Scientist: The target is a HIRAN domain-containing protein from Burkholderiales, possibly just one domain of it: MEPAAPAVDASIFTLLGGTTIPDRAAIVRAECREGSRVELRRRDASSSHIDVWLECRPRLPLMRAWKMIGHVPEGTAAALLPLADERSTVIAHGTVRTVYAPTGRNEAVVTVEIRPQTQG

The starting antibody Fv is: VH: EVQLVESGGGLVQPGGSLRLSCAASGFTSSDSNIHWVRQAPGKGLEWVASILTIIDKTSYADSVKGRFTISADTSKNTAYLQMNSLRAEDTAVYYCARVDDSNLYDFYLQALAYWGQGTLVTVSS VL: DIQMTQSPSSLSASVGDRVTITCRASQSNLFLPVAWYQQKPGKAPKLLIYSNNKLQSGVPSRFSGSRSGTDFTLTISSLQPEDFATYYCQQNKGFYPWTFGQGTKVELK

Co-folded model of the target and the binder:
Amino acid sequence: MEPAAPAVDASIFTLLGGTTIPDRAAIVRAECREGSRVELRRRDASSSHIDVWLECRPRLPLMRAWKMIGHVPEGTAAALLPLADERSTVIAHGTVRTVYAPTGRNEAVVTVEIRPQTQG
Amino acid sequence: EVQLVESGGGLVQPGGSLRLSCAASGFTSSDSNIHWVRQAPGKGLEWVASILTIIDKTSYADSVKGRFTISADTSKNTAYLQMNSLRAEDTAVYYCARVDDSNLYDFYLQALAYWGQGTLVTVSS
Amino acid sequence: DIQMTQSPSSLSASVGDRVTITCRASQSNLFLPVAWYQQKPGKAPKLLIYSNNKLQSGVPSRFSGSRSGTDFTLTISSLQPEDFATYYCQQNKGFYPWTFGQGTKVELK
Repeated sequence: MEPAAPAVDASIFTLLGGTTIPDRAAIVRAECREGSRVELRRRDASSSHIDVWLECRPRLPLMRAWKMIGHVPEGTAAALLPLADERSTVIAHGTVRTVYAPTGRNEAVVTVEIRPQTQG
Repeated sequence: EVQLVESGGGLVQPGGSLRLSCAASGFTSSDSNIHWVRQAPGKGLEWVASILTIIDKTSYADSVKGRFTISADTSKNTAYLQMNSLRAEDTAVYYCARVDDSNLYDFYLQALAYWGQGTLVTVSS
Repeated sequence: DIQMTQSPSSLSASVGDRVTITCRASQSNLFLPVAWYQQKPGKAPKLLIYSNNKLQSGVPSRFSGSRSGTDFTLTISSLQPEDFATYYCQQNKGFYPWTFGQGTKVELK
């Protein structure tokens, strides 16, 4: 292939870890749907952990609410972190592709398609 | 000791049907990512279908869409490939393969770590 | 779909040679996991390398994988008699399909 001028496909897929914790499973069950937006946020200075925040329907009209529902698995996090801007807390954005969250149970399984921040 | 064993191959006429089974043993997870890969005589590997059982996500190669159906019975640790409307070009050794369970959630690390011995499907008049 | 074009289609080499096999992805992808498999006649494929450069458990360290742009490479640093086989790459992006390269037959001189 010639040196590319065309856009590079920057997407990566993963299941989320930690979605079975009761508070998180409840959020997934109530708010998480195919097409829902997520943000990947650097947890702290350790930088080895990426938390996943779900864009939720706010209690008040026109306000966006974000709730943490899980984390990026270690191998996927290791692929994403070297490309992240060190000054940005938001590493990437994503879209929920599948959700399994049965009523009355903490079995919450979420898959996301992640796209690194590209506006820098 | 982990094993995958395919069964159900054989000789079938064009237009016929056949059901392949992939029995798994020695794995600790009830959920799995199982794939069917085929190899025509003297040819390379061709991905056919997959199922990720935790979300019941199925996928198919364009060459088999509408004719083949992958499914799983997690209580039996067995995956299936129902093959309908078979054609001569479907003649191949069919392998089942499985992603390592330790990587089930981490798609970036997934690859077909375990393979069965293969089962031959011959489609001929 | 992402096609993988594997080269060469075959090669002959001597014991001790360094062997390099390349797969080229049809699209530029920032996160493209590629696996490498070895297949001997009459046997199922065996996973060698996953996620571009990670060595599968039980595989000798003479096998390694690397990536440069759209080119993915399997290297055998010092070919052994048991390495006579056909090698396949496979891209493992997303949910599917996981397309294979066409294969490279390595023949021992």

Colleague: All structures and binding effects here are predictions, and none of these binders has been made or tested.

Scientist: Numbering sequentially along each chain, with H: for heavy, L: for light and no prefix for the target, what does H:Tyr105Trp/L:Lys93Asn do?

Colleague: It is strongly disfavored by the calculation. H:Tyr105 in CDR-H3 rests against Leu15, and L:Lys93 in CDR-L3 hydrogen-bonds to the Ser11 backbone. Tryptophan may be too bulky or asparagine too short, but the variant has no reliable placement to examine.

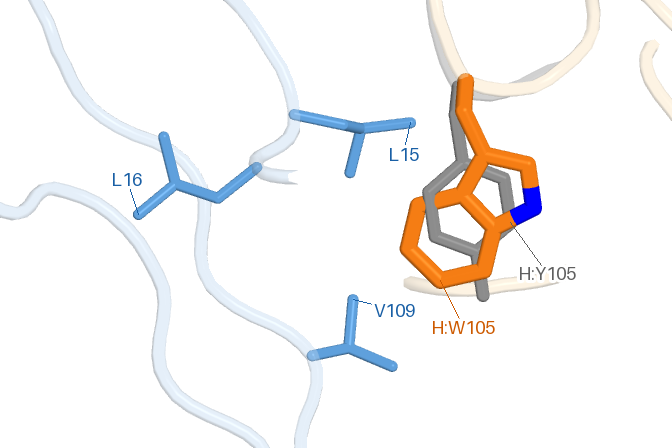
H:Tyr105Trp near Leu15, Leu16 and Val109, with the old side chain gray, the new one orange and target residues blue. Throughout, dashed lines are the polar contacts of just the one model drawn; the discussion ignores those that don't recur across predictions.

Scientist: What about H:Tyr105Phe/H:Phe107Leu/L:Lys93Asp?

Colleague: The calculation disfavors it heavily and cannot settle on a binding mode. H:Phe107 lies along the strand residues Phe13, Thr14 and Leu15, which leucine may cover less well. Aspartate also reverses the charge of L:Lys93.

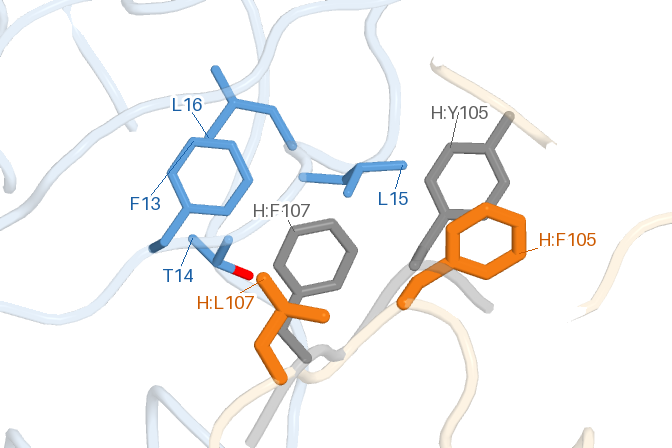
H:Phe107Leu and H:Tyr105Phe beside Phe13, Thr14, Leu15 and Leu16.

Scientist: And L:Asn29His/L:Leu30His, in CDR-L1?

Colleague: That pair is favored by the calculation and becomes the baseline. L:His29 leans on Asp9, as the asparagine does. L:His30 keeps the backbone hydrogen bond to Asp9 and the Leu83 contact, but loses Ala10. These contacts don't explain the gain, although L:Lys93 also forms a salt bridge with Asp9 in this design.

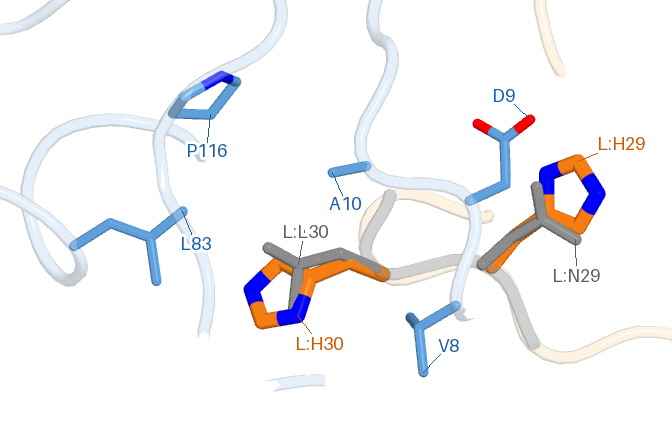
L:Leu30His and L:Asn29His near Val8, Asp9, Ala10 and Leu83.

Scientist: How does H:Phe107Ser/L:Phe31Trp compare?

Colleague: It is sharply disfavored, with no dependable pose. Serine removes the ring covering Phe13 through Leu15. L:Phe31 nestles among Ala10, Ile12, Ala79, Leu80, Leu83 and Pro116, a hydrophobic pocket that tryptophan may overfill.

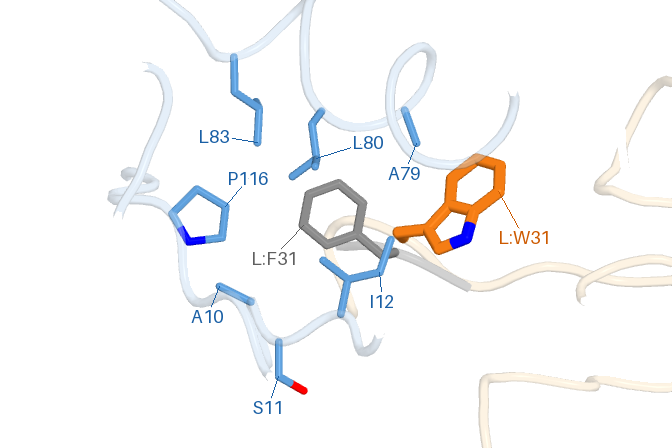
L:Phe31Trp, overlaid on the earlier pose, among Ala10, Ile12, Ala79, Leu80, Leu83 and Pro116.

Scientist: What happens with H:Asp106Gln/L:Ser28Trp?

Colleague: The calculation disfavors it by a wide margin, leaving the arrangement uncertain. H:Asp106 sits against Pro73 and Gly75 and hydrogen-bonds to the Gly75 and Thr76 backbone and the Thr76 side chain. A short carboxylate suits the exposed amides at a helix's start, and neutral, longer glutamine probably fits less well. Tryptophan could also crowd Val8, where L:Ser28 sits.

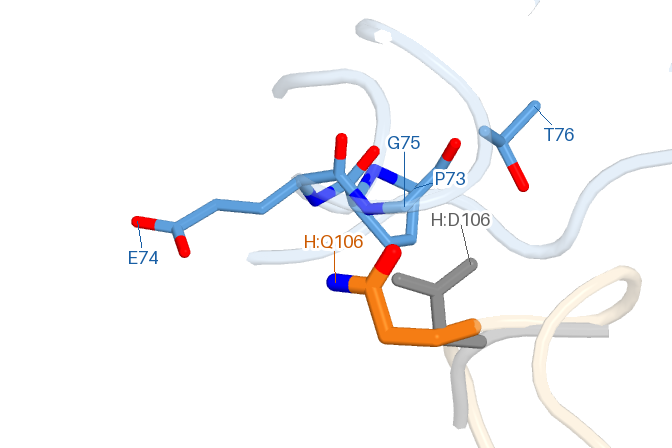
H:Asp106Gln, overlaid on the earlier pose, beside Pro73, Glu74, Gly75 and Thr76.

Scientist: Where does H:Ile54Leu/L:Phe31Leu/L:Tyr96Asp land?

Colleague: It is strongly disfavored. L:Leu31 retains Ile12, Ala79 and Leu83 but misses Ala10, Leu80 and Pro116, suggesting an underfilled pocket. L:Tyr96 grazes Asp9, whereas aspartate makes no lasting contact. In CDR-H2, H:Leu54 keeps Val109 and adds Leu15, while neighboring H:Ile55 trades Thr111 for Thr98.

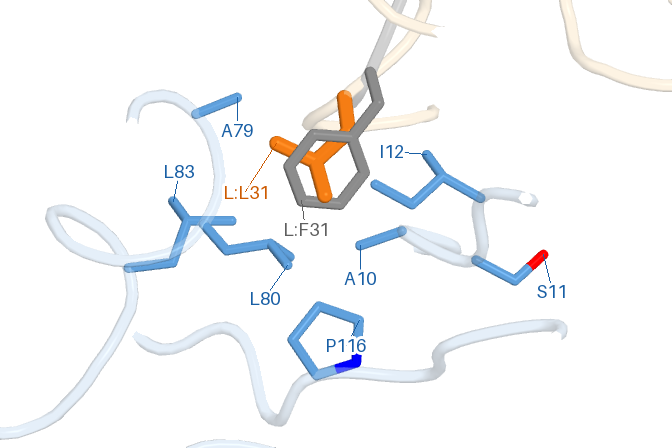
L:Phe31Leu among Ala10, Ile12, Ala79, Leu80, Leu83 and Pro116.

Scientist: And the step H:Tyr105Asn/H:Asp106Tyr/L:Ser28Thr?

Colleague: Heavily disfavored by the calculation, it yields no trustworthy complex. Tyrosine cannot be expected to reproduce the aspartate's hydrogen bonds at Gly75 and Thr76, and asparagine offers Leu15 little nonpolar surface. The effect of adding a methyl beside Val8 cannot be separated from these.

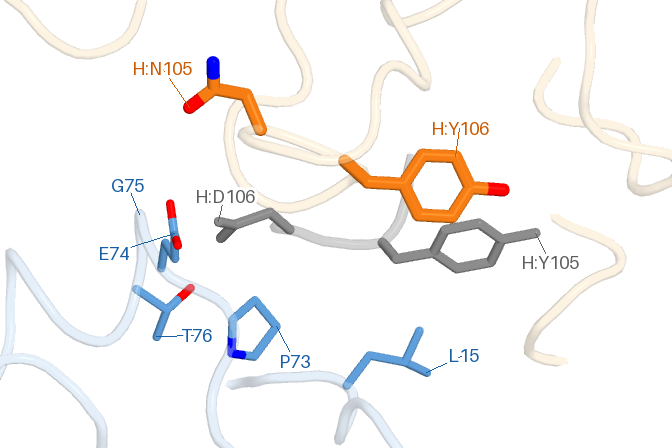
H:Asp106Tyr and H:Tyr105Asn, overlaid on the earlier pose, near Leu15 and Pro73 through Thr76.

Scientist: What comes of H:Tyr105Gln/H:Leu109Val?

Colleague: The calculation strongly disfavors it. H:Gln105 still touches Leu15 and adds backbone hydrogen bonds with Thr14 and Leu15. However, the shorter H:Val109 hardly reaches Gly75, H:Tyr108 leaves Thr76, and L:Lys93 loses its salt bridge. The new bonds apparently don't compensate.

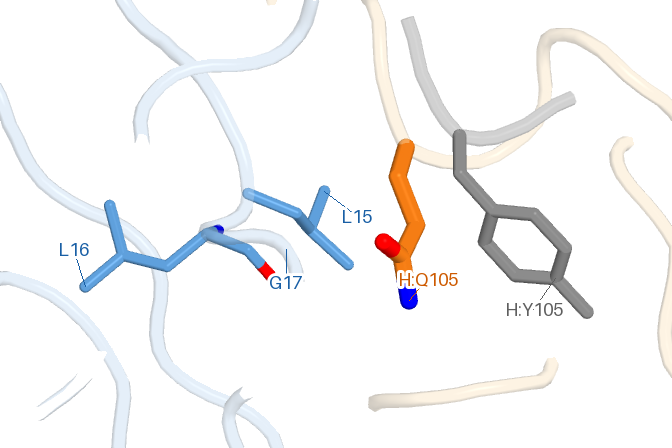
H:Tyr105Gln beside Leu15, Leu16 and Gly17.

Scientist: What about H:Phe107Pro/L:Lys93Tyr/L:Phe95Gly?

Colleague: That combination is disfavored by a large margin. H:Pro107 touches Ile12, Thr14 and Thr76, abandoning Phe13, Leu15 and Thr111. L:Gly95 gives up Phe13 too. L:Tyr93 contacts Ala10 and hydrogen-bonds to its backbone, replacing the links to Asp9 and Ser11. Uncovering Phe13 and losing the charge pair are both plausible costs.

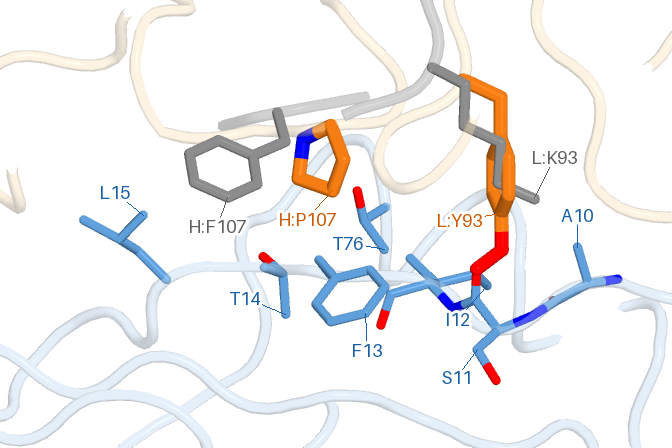
H:Phe107Pro and L:Lys93Tyr near Ala10 through Leu15 and Thr76.

Scientist: How does H:Ile54Leu/L:His29Asn fare?

Colleague: The calculation disfavors it sharply. Yet H:Leu54 keeps Val109, and the restored L:Asn29 gains hydrogen bonds to Asp9. Only the contact between H:Ile55 and Thr111 disappears, which hardly explains so large a drop.

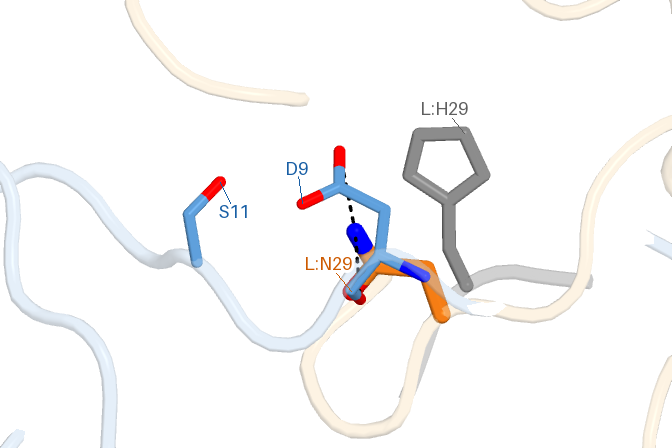
L:His29Asn beside Asp9 and Ser11.

Scientist: And H:Phe107Ile/H:Tyr108Ile/L:His29Ser?

Colleague: It is heavily disfavored, and no credible pose emerges. H:Tyr108 spans Ile12, Thr76 and Ala79, between strand and helix. Branched isoleucines may poorly mimic the adjacent flat rings, and serine offers Asp9 less surface than histidine.

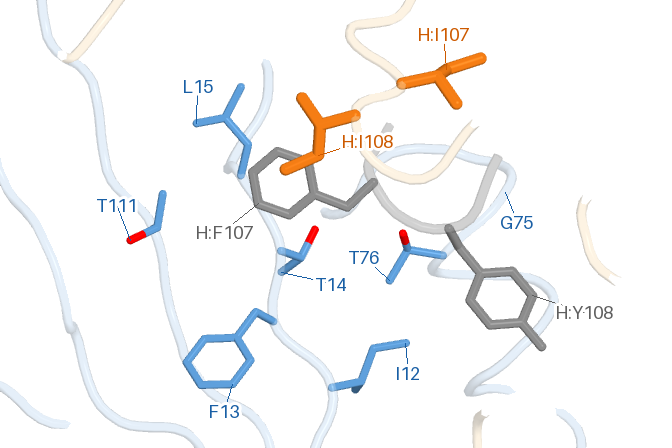
H:Tyr108Ile and H:Phe107Ile, overlaid on the earlier pose, near Ile12 through Leu15, Gly75, Thr76 and Thr111.

Scientist: What does H:Tyr105Ile/H:Asp106Tyr/L:Lys93Asn give?

Colleague: A variant the calculation strongly disfavors and cannot place reliably. It removes the ring beside Leu15, the carboxylate at Gly75 and Thr76, and the positive charge facing Asp9. Any of these could matter.

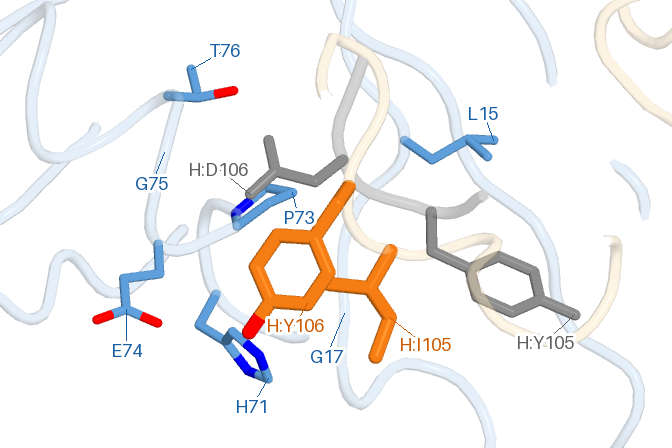
H:Asp106Tyr and H:Tyr105Ile near Leu15, Gly17, His71 and Pro73 through Thr76.

Scientist: How about H:Ile54Thr/H:Leu109Phe?

Colleague: This pair is greatly disfavored, and its binding mode is unresolved. Threonine brings a polar group to the hydrophobic contact with Val109, while phenylalanine may be too large where leucine meets Gly75.

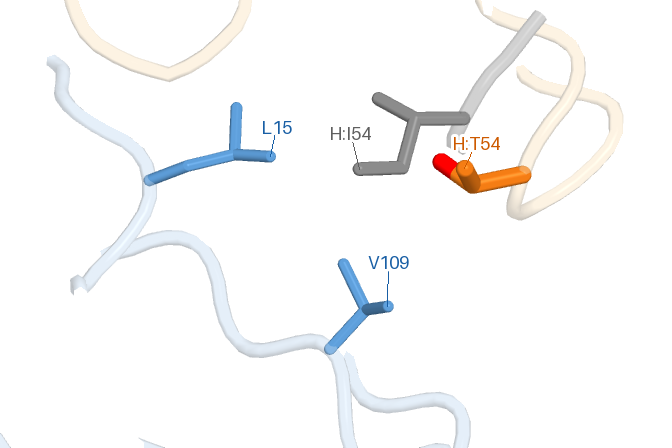
H:Ile54Thr beside Leu15 and Val109.

Scientist: And H:Ile54Leu/H:Phe107Met/L:Ser28Gly?

Colleague: The calculation disfavors that heavily. H:Met107 still covers Phe13 through Leu15 but loses Thr111. H:Leu54 holds Val109, while H:Ile55 again loses Thr111, as in every step with that leucine. L:Gly28 only brushes Pro6 through Val8 and drops the backbone bond to Asp9, perhaps because glycine loosens the loop.

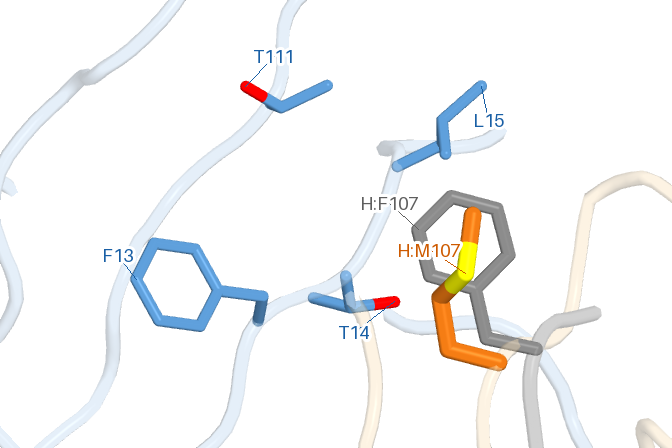
H:Phe107Met beside Phe13, Thr14, Leu15 and Thr111.

Scientist: What happens with H:Tyr108His/L:His30Leu/L:Phe95Arg?

Colleague: It is favored by the calculation and carries forward as the baseline. H:His108 preserves the Ile12, Thr76 and Ala79 contacts with a smaller ring, and the restored L:Leu30 regains Ala10. L:Arg95 keeps Phe13 and forms a salt bridge with Glu113, though it also lies against the like-charged Arg97. H:Ile54 picks up Leu15, and H:Ile55 adds Phe13 and Thr98. The salt bridge and broader packing may both help, but no mutation is isolated.

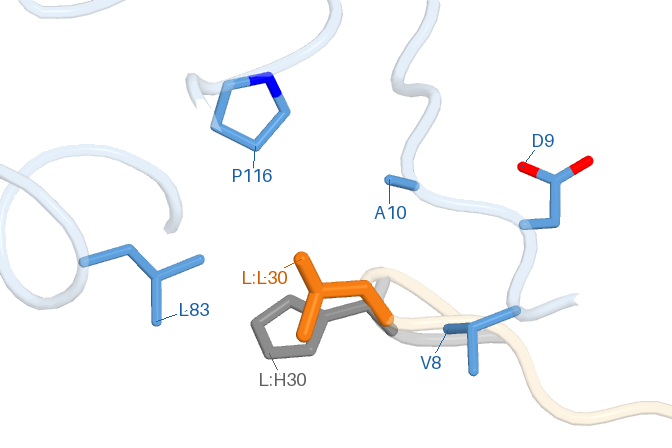
L:His30Leu near Val8, Asp9, Ala10, Leu83 and Pro116.

Scientist: What about L:Lys93Asn/L:Arg95Gly/L:Tyr96Phe?

Colleague: The calculation strongly disfavors it and finds no convincing pose. The mutations remove the charges pairing with Asp9 and Glu113, along with the L:Tyr96 hydroxyl, which now appears to hydrogen-bond to Asp9. CDR-L3 probably loses much of its polar grip.

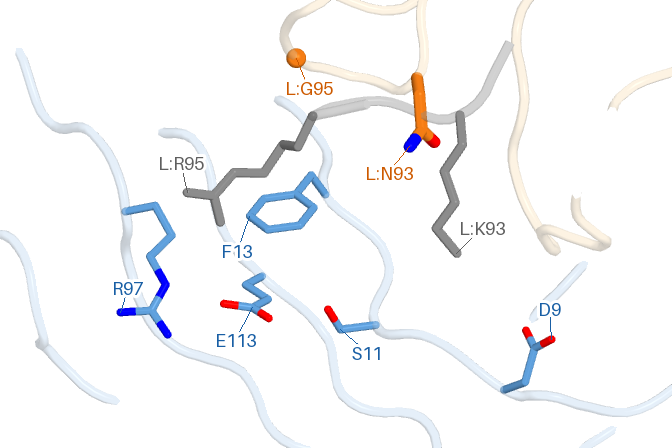
L:Arg95Gly and L:Lys93Asn near Asp9, Ser11, Phe13, Arg97 and Glu113.

Scientist: Which design comes out best overall?

Colleague: The one differing from the start by H:Tyr108His/L:Asn29His/L:Phe95Arg. The calculation favors it greatly over the start, with a confidently predicted interface: VH: EVQLVESGGGLVQPGGSLRLSCAASGFTSSDSNIHWVRQAPGKGLEWVASILTIIDKTSYADSVKGRFTISADTSKNTAYLQMNSLRAEDTAVYYCARVDDSNLYDFHLQALAYWGQGTLVTVSS VL: DIQMTQSPSSLSASVGDRVTITCRASQSHLFLPVAWYQQKPGKAPKLLIYSNNKLQSGVPSRFSGSRSGTDFTLTISSLQPEDFATYYCQQNKGRYPWTFGQGTKVELK

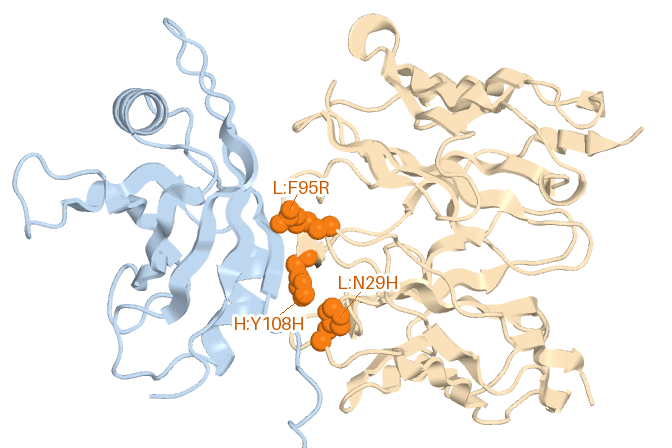
The final complex, with the target pale blue, the binder pale orange and side chains that differ from the start as orange spheres.

Scientist: So what does this target want from a binder?

Colleague: The predictions favor rings over its hydrophobic surfaces: L:Phe31 in the pocket around Ile12 and Leu83, H:Phe107 along Phe13 through Leu15, H:Tyr105 at Leu15, and H:His108 between strand and helix. Aliphatic H:Ile54, H:Ile55, H:Leu109 and L:Leu30 complete the packing.

They also favor matched polar groups: the short acid H:Asp106 at Gly75 and Thr76, and positive L:Lys93 and L:Arg95 facing Asp9 and Glu113. L:His29, L:Tyr96 and the backbones of L:Ser28 and L:Leu30 also hold Asp9.

They argue against resizing either phenylalanine, removing those charges, or counting on extra hydrogen bonds to offset lost packing. Since every step combines mutations, each individual preference remains an inference.